The nanobody in this run covered a patch of an acylphosphatase from Eubacteriales made up of two helices, nearby loops and parts of the β-sheet. Leucines and phenylalanines lay there among charged and polar side chains. Every structure described here was computed, and each verdict on binding came from a prediction about the interface, not from a measurement.

Target sequence (possibly one domain of the protein): MRFHIIFSGRVQRVGFRLEIEQLALRLKLTGWIKNLEDGNVEMEIQGMKNKIDFLLEFMNSLRRIKINHMQKDIRSVLNQEQEFKII

Starting nanobody, numbered sequentially along the chain: QVQLQESGGGLVQAGGSLRLSCAASGNIFSNSIMGWYRQAPGKERELVAGIEGDGTTYYADSVKGRFTISRDNAKNTVYLQMNSLKPEDTAVYYCAVYQSDYSSYYSGYSYWGQGTQVTVSS

Backbone model:
């Protein structure tokens, strides 16, 4: 599975991208994450669906981070992607 | 189908300990994540801890250093050892399994238990 996600809320300047990167690497997920100029965070993430779902739930358990909205859309898998990057 | 049954809840004084158990029946995949959630009155359900089949663990910030999750794959059972309990830990605790199958495609969760009440008195 591959998803494109826009996160809204207290998601910039709170270690959100770093927490996602560390968790994605532990769960063996690939993709990228970046800050947007409007204060939102954009991500594409790929791997086993249950691992992606757990990652999203785990981020809601962190006190510094507040996800108010998540716009999630399915994308085509990228077979050659082997890492998760903050960009 | 997977069915989950929690046990071990109860009333305990602040600073005390409890151990929750969750027995799973049915097919639990080796790539699954088993975990614990909790829901206090008037609040949203929140993740407490998760554990992969290989033993890798994950903890919510609110419980790090106090709670320990463990898993017995031979018994399809997940445990939550709760130490240094606080009144804020009072909630119904739910066992959950994250595994990919047709039933979980849209929701992201596969199965949930019925919950066990934990009450921590001050």
């Amino acid at each position: 599975m591959r998803f494109h996600i826009i996160f809204s809320g207290r998601v910039q300047r709170v270690g959100f991208r770093l927490e996602i990167e560390q968790l994605a690497l532990r769960l063996k997920l690939t993709g990228w994450i970046k800050n947007l100029e409007d204060g939102n965070v954009e991500m594409e993430i790929q791997g086993m669906k249950n691992k992606i779902d757990f990652l999203l739930e785990f981020m809601n358990s962190l006190r510094r981070i507040k996800i108010n909205h998540m716009q999630k859309d399915i994308r085509s898998v990228l077979n050659q992607e082997q890492e998760f990057k903050i960009i | 189908q997977v069915q989950l049954q929690e046990s071990g809840g109860g009333l305990v004084q602040a600073g005390g300990s409890l151990r929750l158990s969750c027995a799973a029946s049915g097919n639990i995949f080796s790539n699954s994540i088993m975990g614990w959630y909790r829901q206090a009155p008037g609040k949203e359900r929140e993740l407490v801890a998760g554990i992969e089949g290989d033993g890798t663990t994950y903890y919510a910030d609110s419980v790090k250093g106090r709670f320990t999750i463990s898993r017995d794959n031979a018994k399809n059972t997940v445990y939550l050892q709760m130490n240094s309990l606080k009144p804020e830990d009072t909630a119904v605790y739910y066992c959950a399994v994250y595994q990919s199958d047709y039933s979980s495609y849209y929701s992201g969760y596969s199965y949930w238990g019925q919950g066990t009440q934990v009450t921590v008195s001050s």

At the start, binder I33, L47 and Y58 lay against the target's helices, all touching its F54. Binder E52 formed a salt bridge with target K51, while CDR3 reached target N50, D53, E57 and M1. Each round was compared with the baseline, the best design up to that point.

Round 1 swapped I to V at position 33, Y to G at position 106 and Y to F at position 109, and the modelled interaction got weaker. Binder I33 had rested on target K51 and F54, whereas Y106 only grazed target K49 and Y109 had no lasting contact. The shorter valine may have covered F54 less well, but the variant could not be placed reliably, and the starting design remained the baseline.

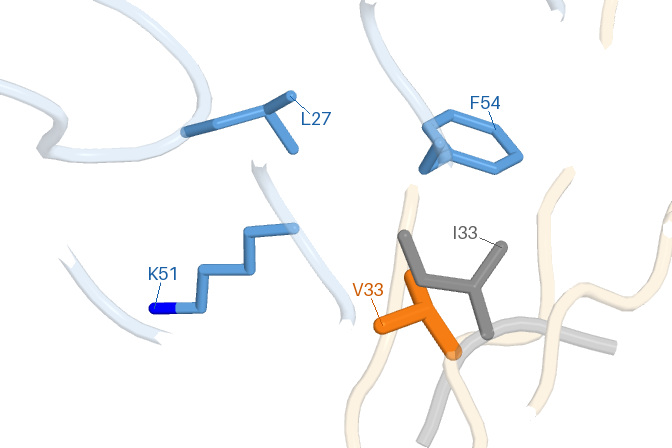
I to V at position 33 beside target L27, K51 and F54, with the old side chain gray, the new one orange and target residues blue. Throughout, dashed lines are the polar contacts of just the one model drawn; some don't hold up in repeat predictions, and the text doesn't count them.

Round 2 tried Y to Q at position 58, Y to L at position 98 and G to Y at position 108, a set predicted to impair binding. Binder Y58 had spanned target L23, R26, L27, F54 and F58, a largely nonpolar surface that glutamine would probably suit poorly. Binder Y98 had lain on target D53, F54 and E57, and G108 skimmed K49 and D53. No dependable pose emerged, and the swaps were dropped.

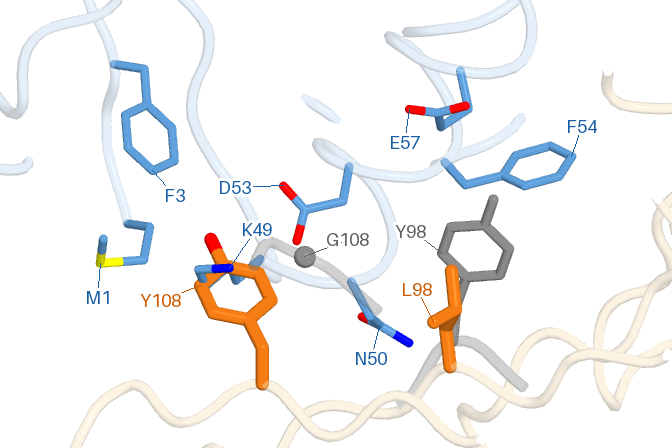
Y to L at position 98 and G to Y at position 108, overlaid on the earlier pose near target K49, N50, D53, F54 and E57.

Round 3 combined N to D at position 31 with Y to P at position 98, and predicted affinity was higher. Binder N31 had touched target M48 and hydrogen-bonded to N50; the aspartate instead made a salt bridge and a backbone hydrogen bond with target K51. Proline gave up the tyrosine's broad contact and its hydrogen bond, resting only on target N50. Binder Y37 now reached target E57, perhaps using the vacated space, and I33 gained target L27. Both I33 and E52 lost target K51. The pair entered the baseline, with the credit undivided.

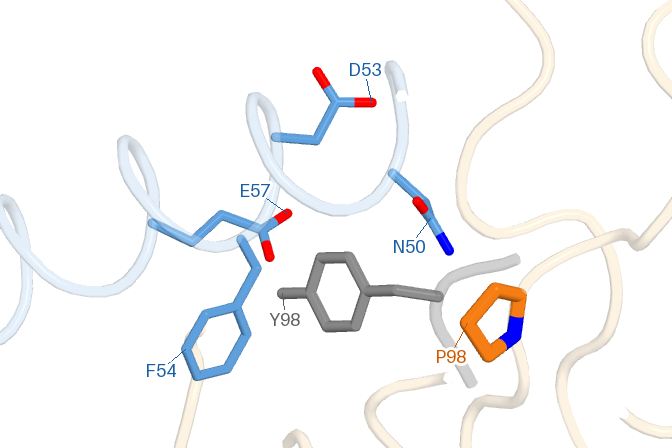
Y to P at position 98 beside target N50, D53, F54 and E57.

In round 4, Y to L at position 58, Y to P at position 105 and G to S at position 108 were expected to hurt greatly. Binder Y58 had covered target L23, R26, F54 and F58, Y105 had lain on target M1 and I74, and G108 had been at the edge of contact. Two rings left the interface at once, but without a trustworthy pose the cause stayed open. The baseline stood.

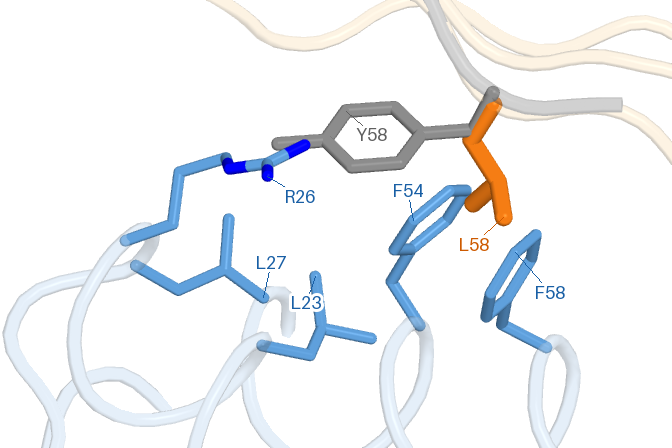
Y to L at position 58, overlaid on the earlier pose with target L23, R26, L27, F54 and F58.

Round 5 paired Y to L at position 58 with S to N at position 100. This variant was predicted to bind far worse, had no convincing placement and was discarded. Binder S100 had held no stable contact in this baseline, so the more obvious loss was the tyrosine's coverage of the target helices.

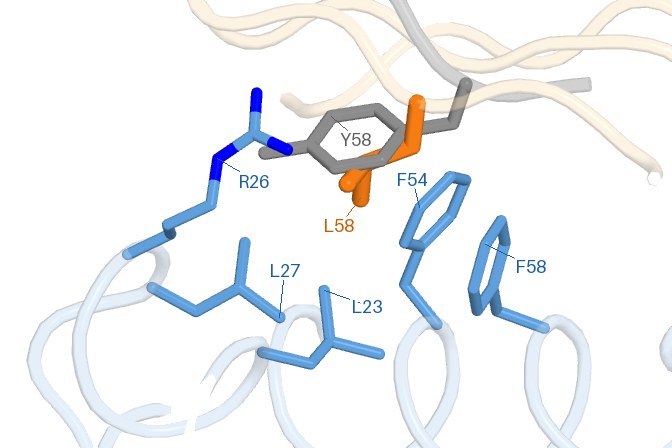
Y to L at position 58 beside target L23, R26, L27, F54 and F58.

Round 6 made Y to L at position 58 and G to S at position 108, and the modelled interaction became much weaker. Again the pose was uncertain and nothing was kept. Leucine was common to these setbacks, suggesting that it could not replace tyrosine in this baseline, where the ring also lay along target R26.

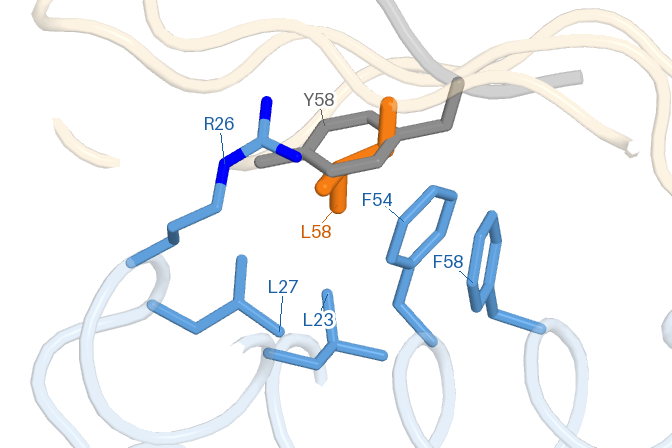
Y to L at position 58 among target L23, R26, L27, F54 and F58.

With Y to F at position 58 and G to S at position 108 in round 7, predicted affinity was lower. Phenylalanine kept the tyrosine's packing partners and added target L27, while the serine merely brushed target K49. Binder D31 gained target M48, and E52 gained L27 and its old salt bridge to K51, but binder D61 lost a backbone hydrogen bond to target S61. These contacts did not readily explain the decline. The variant was set aside, though comparison with round 6 showed phenylalanine to be milder than leucine here.

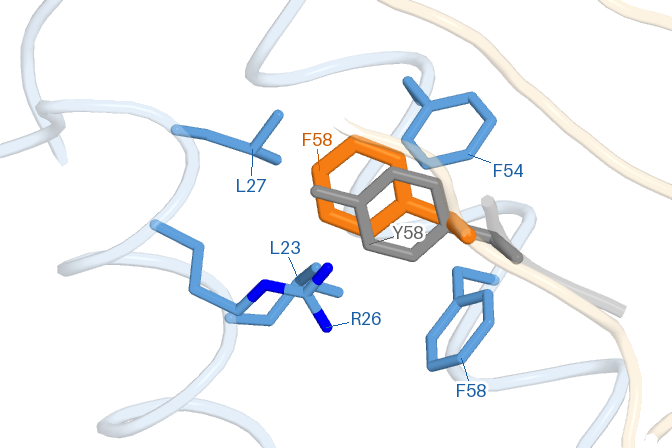
Y to F at position 58 beside target L23, R26, L27, F54 and F58.

Round 8 brought T to N at position 56, Y to F at position 58 and Y to F at position 106, which together were expected to hurt. Binder T56 had leaned on target R26, and Y106 had lain on target K49 and I74, with a backbone hydrogen bond to K49. Even these modest changes left no reliable pose to interpret, and none was retained.

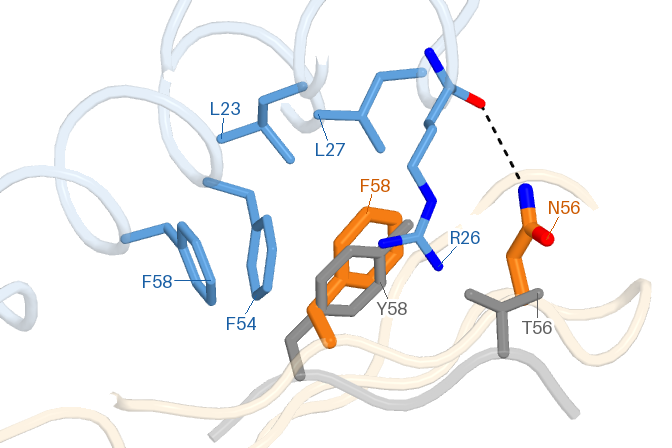
Y to F at position 58 and T to N at position 56 near target L23, R26, L27, F54 and F58.

Round 9 swapped I to E at position 33, T to W at position 56 and S to Q at position 107, and was predicted to impair binding severely. Binder I33 had sat on target L27 and F54, where burying a carboxylate would probably be costly. Tryptophan may also have crowded target R26, while S107 had hardly touched target K49. The model settled on no clear arrangement, and the baseline held.

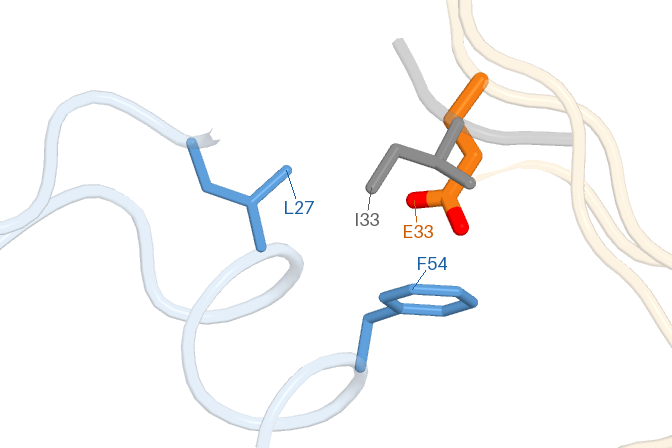
I to E at position 33, overlaid on the earlier pose with target L27 and F54.

In round 10, T to A at position 57 and G to S at position 108 were expected to help. Neither residue at binder position 57 had a lasting contact, but the new serine hydrogen-bonded to target D53, which glycine had only skimmed. Target R26 left binder Y58 and gained salt bridges to binder E52 and D54 and a hydrogen bond to T56. The smaller alanine may have let CDR2 settle around that arginine, though neither swap was tested alone. Both were carried forward.

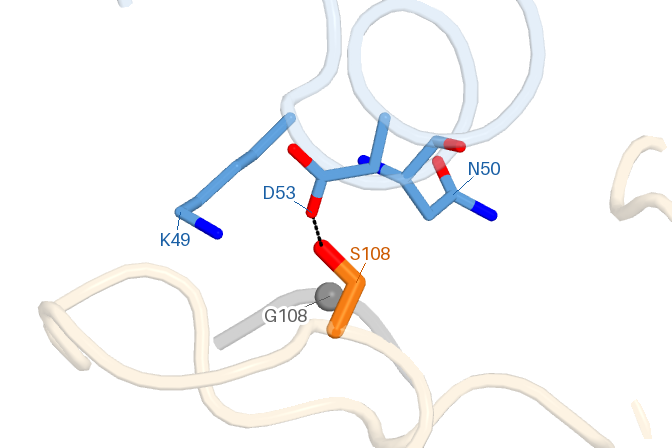
G to S at position 108 beside target K49, N50 and D53.

Round 11 changed S to A at position 107, and predicted binding was about the same. Both side chains only grazed target K49, so the hydroxyl seemed dispensable. Binder P98 gained a backbone hydrogen bond to target N50 without evident benefit, and the serine stayed.

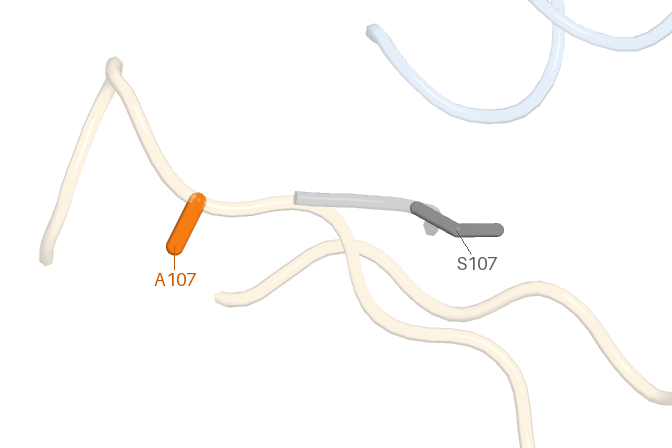
S to A at position 107, with the old binder overlaid on the new pose and no target residue close enough to draw.

After P to D at position 98 and S to R at position 104 in round 12, predicted affinity was far lower. Binder P98 had rested on target N50, and S104 had been just within reach of target K49. Aspartate may have been repelled by the target's nearby D53 and E57, and arginine by K49, but no credible pose was available to check this. Both were rejected.

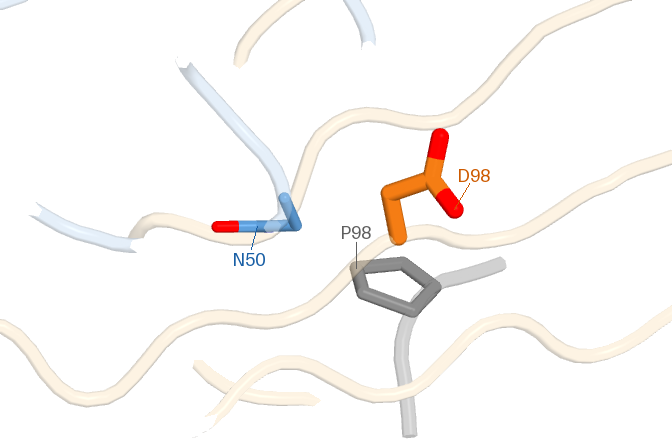
P to D at position 98, overlaid on the earlier pose with target N50.

Round 13 tried G to S at position 53, Y to I at position 58 and P to I at position 98, and the modelled interaction weakened sharply. Binder G53 had no regular partner, Y58 had covered target L23, F54 and F58, and P98 had touched target N50. Replacing both a glycine and a proline could have reshaped the loops, but the pose was unresolved. The baseline was unchanged.

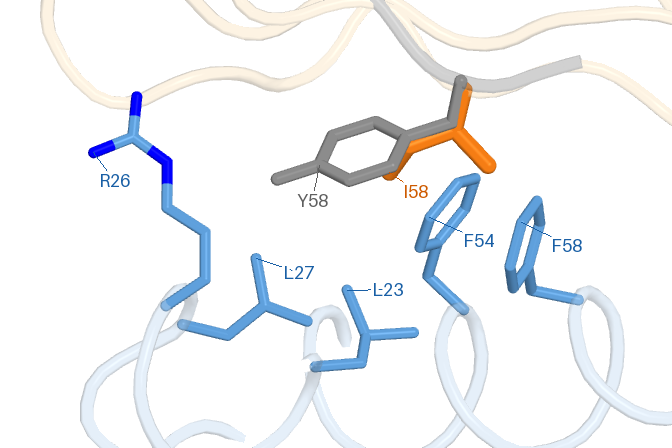
Y to I at position 58, overlaid on the earlier pose with target L23, R26, L27, F54 and F58.

Round 14 made G to R at position 50, Y to V at position 58 and P to H at position 98, giving a design predicted to bind far worse. Binder G50 had lain just off target F54, probably leaving little room for arginine. Valine offered less surface to target L23, F54 and F58, and histidine replaced the proline against target N50. The variant had no secure placement and went no further.

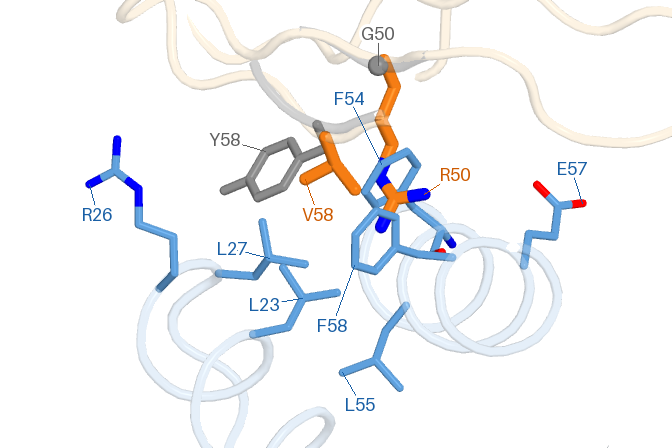
Y to V at position 58 and G to R at position 50, overlaid on the earlier pose near target L23, R26, L27, F54 and F58.

Round 15 swapped E to L at position 52, which was predicted to improve binding. Binder E52 had formed a salt bridge with target R26; leucine instead lay against target L27. Nonpolar contact was apparently worth more here than the charge pair, perhaps because binder D54 and T56 still engaged the arginine. This gain belonged to a single swap, which joined the baseline.

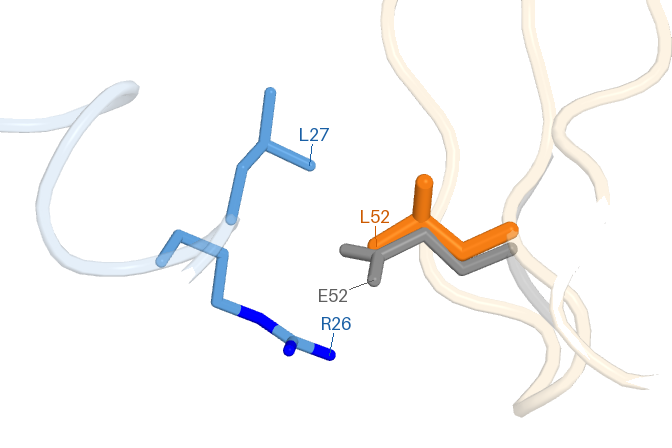
E to L at position 52 beside target R26 and L27.

Round 16 combined Y to W at position 58, Y to S at position 59 and Q to H at position 99, and was expected to hurt substantially. Binder Y59 had only brushed target F58 and S61, and Q99 target N50. Tryptophan may have been too bulky for the tyrosine's place on target L23, F54 and F58, though the pose was too uncertain to tell. None of the swaps was kept.

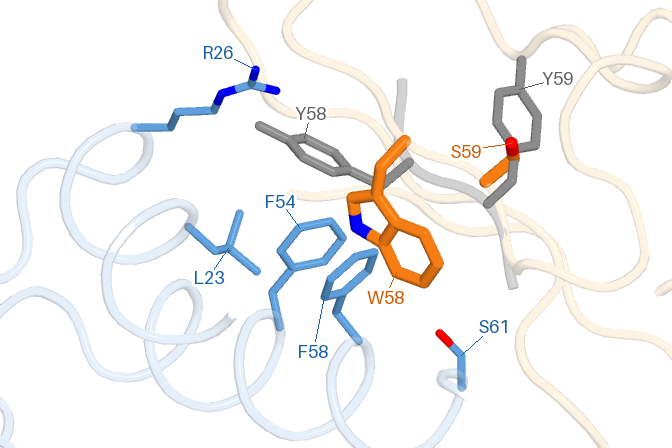
Y to W at position 58 and Y to S at position 59 near target L23, R26, F54, F58 and S61.

Round 17 made Y to L at position 58, S to N at position 100 and Y to P at position 105, and the modelled interaction got stronger. Leucine preserved the contacts with target L23, F54 and F58. Where serine had made only glancing contact, asparagine lay on target N50 and hydrogen-bonded to it and to the backbone of K49 and N50. Proline settled on target M1 and I74, whereas tyrosine had only grazed M1. Binder Y102 gained target M1 and K49, and Y106 gained K72.

All three swaps were adopted, although each had appeared in an earlier setback. They had not been tried as a trio, and the baseline had since changed. With target R26 held by other residues, position 58 may no longer have needed a ring.

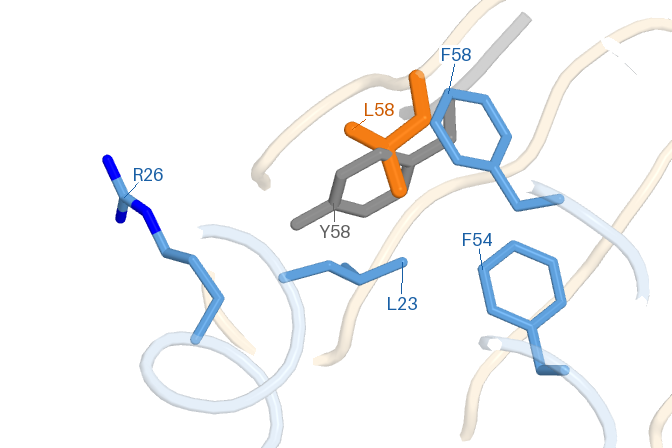
Y to L at position 58 beside target L23, R26, F54 and F58.

In round 18, Y to D at position 102 and P to Y at position 105 were predicted to impair binding greatly. Binder Y102 had covered target M1 and K49, but aspartate scarcely reached M48. Tyrosine at 105 kept target M1 and lost I74. Binder N100, though unchanged, lost its packing on target N50 and its bonds to the K49 and N50 backbone, suggesting that CDR3 had shifted. New contacts from binder L52, P98 and N100 to target R26, N50 and M48, respectively, did not compensate, and the baseline stood.

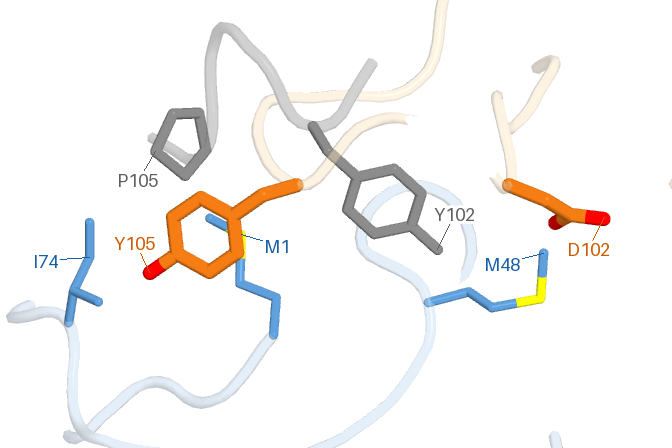
P to Y at position 105 and Y to D at position 102 near target M1, M48 and I74, with the old binder overlaid on the new pose.

The best design overall came from round 17. It carried D31, L52, A57, L58, P98, N100, P105 and S108, had a confidently modelled interface, and was predicted to bind far better than the starting nanobody.

Final sequence: QVQLQESGGGLVQAGGSLRLSCAASGNIFSDSIMGWYRQAPGKERELVAGILGDGTALYADSVKGRFTISRDNAKNTVYLQMNSLKPEDTAVYYCAVPQNDYSSPYSSYSYWGQGTQVTVSS

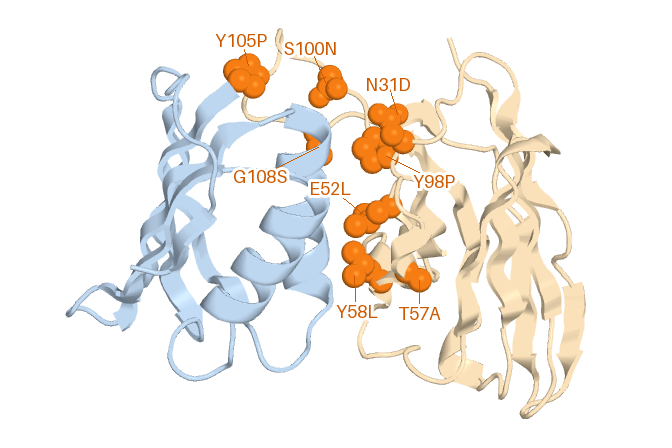
The whole final complex, with the target pale blue, the binder pale orange and side chains that differ from the start as orange spheres.

The predictions favored nonpolar cover for target L23, L27, F54 and F58, supplied by binder I33, L47, L52 and L58, with the clearest evidence for leucine at 52. Around that core they favored polar partners: binder D54 and T56 for target R26, Y37 for target E57, S108 near target D53, and D61 along the target backbone at S61 and R63. In CDR3, they favored P98 and the amide of N100 at target K49 and N50, with Y102, P105 and Y106 covering target M1, K49, K72 and I74 between them.

The predictions disfavored variants with a charge at binder position 33, 50 or 102, with glutamine, tryptophan or a β-branched residue at 58, or with a replacement for the proline at 98. Each of these came with other swaps, so the warnings were tentative. Leucine at 58 was disfavored in the earlier setting and accepted only alongside the other changes in CDR2 and CDR3, so it is best kept together with them.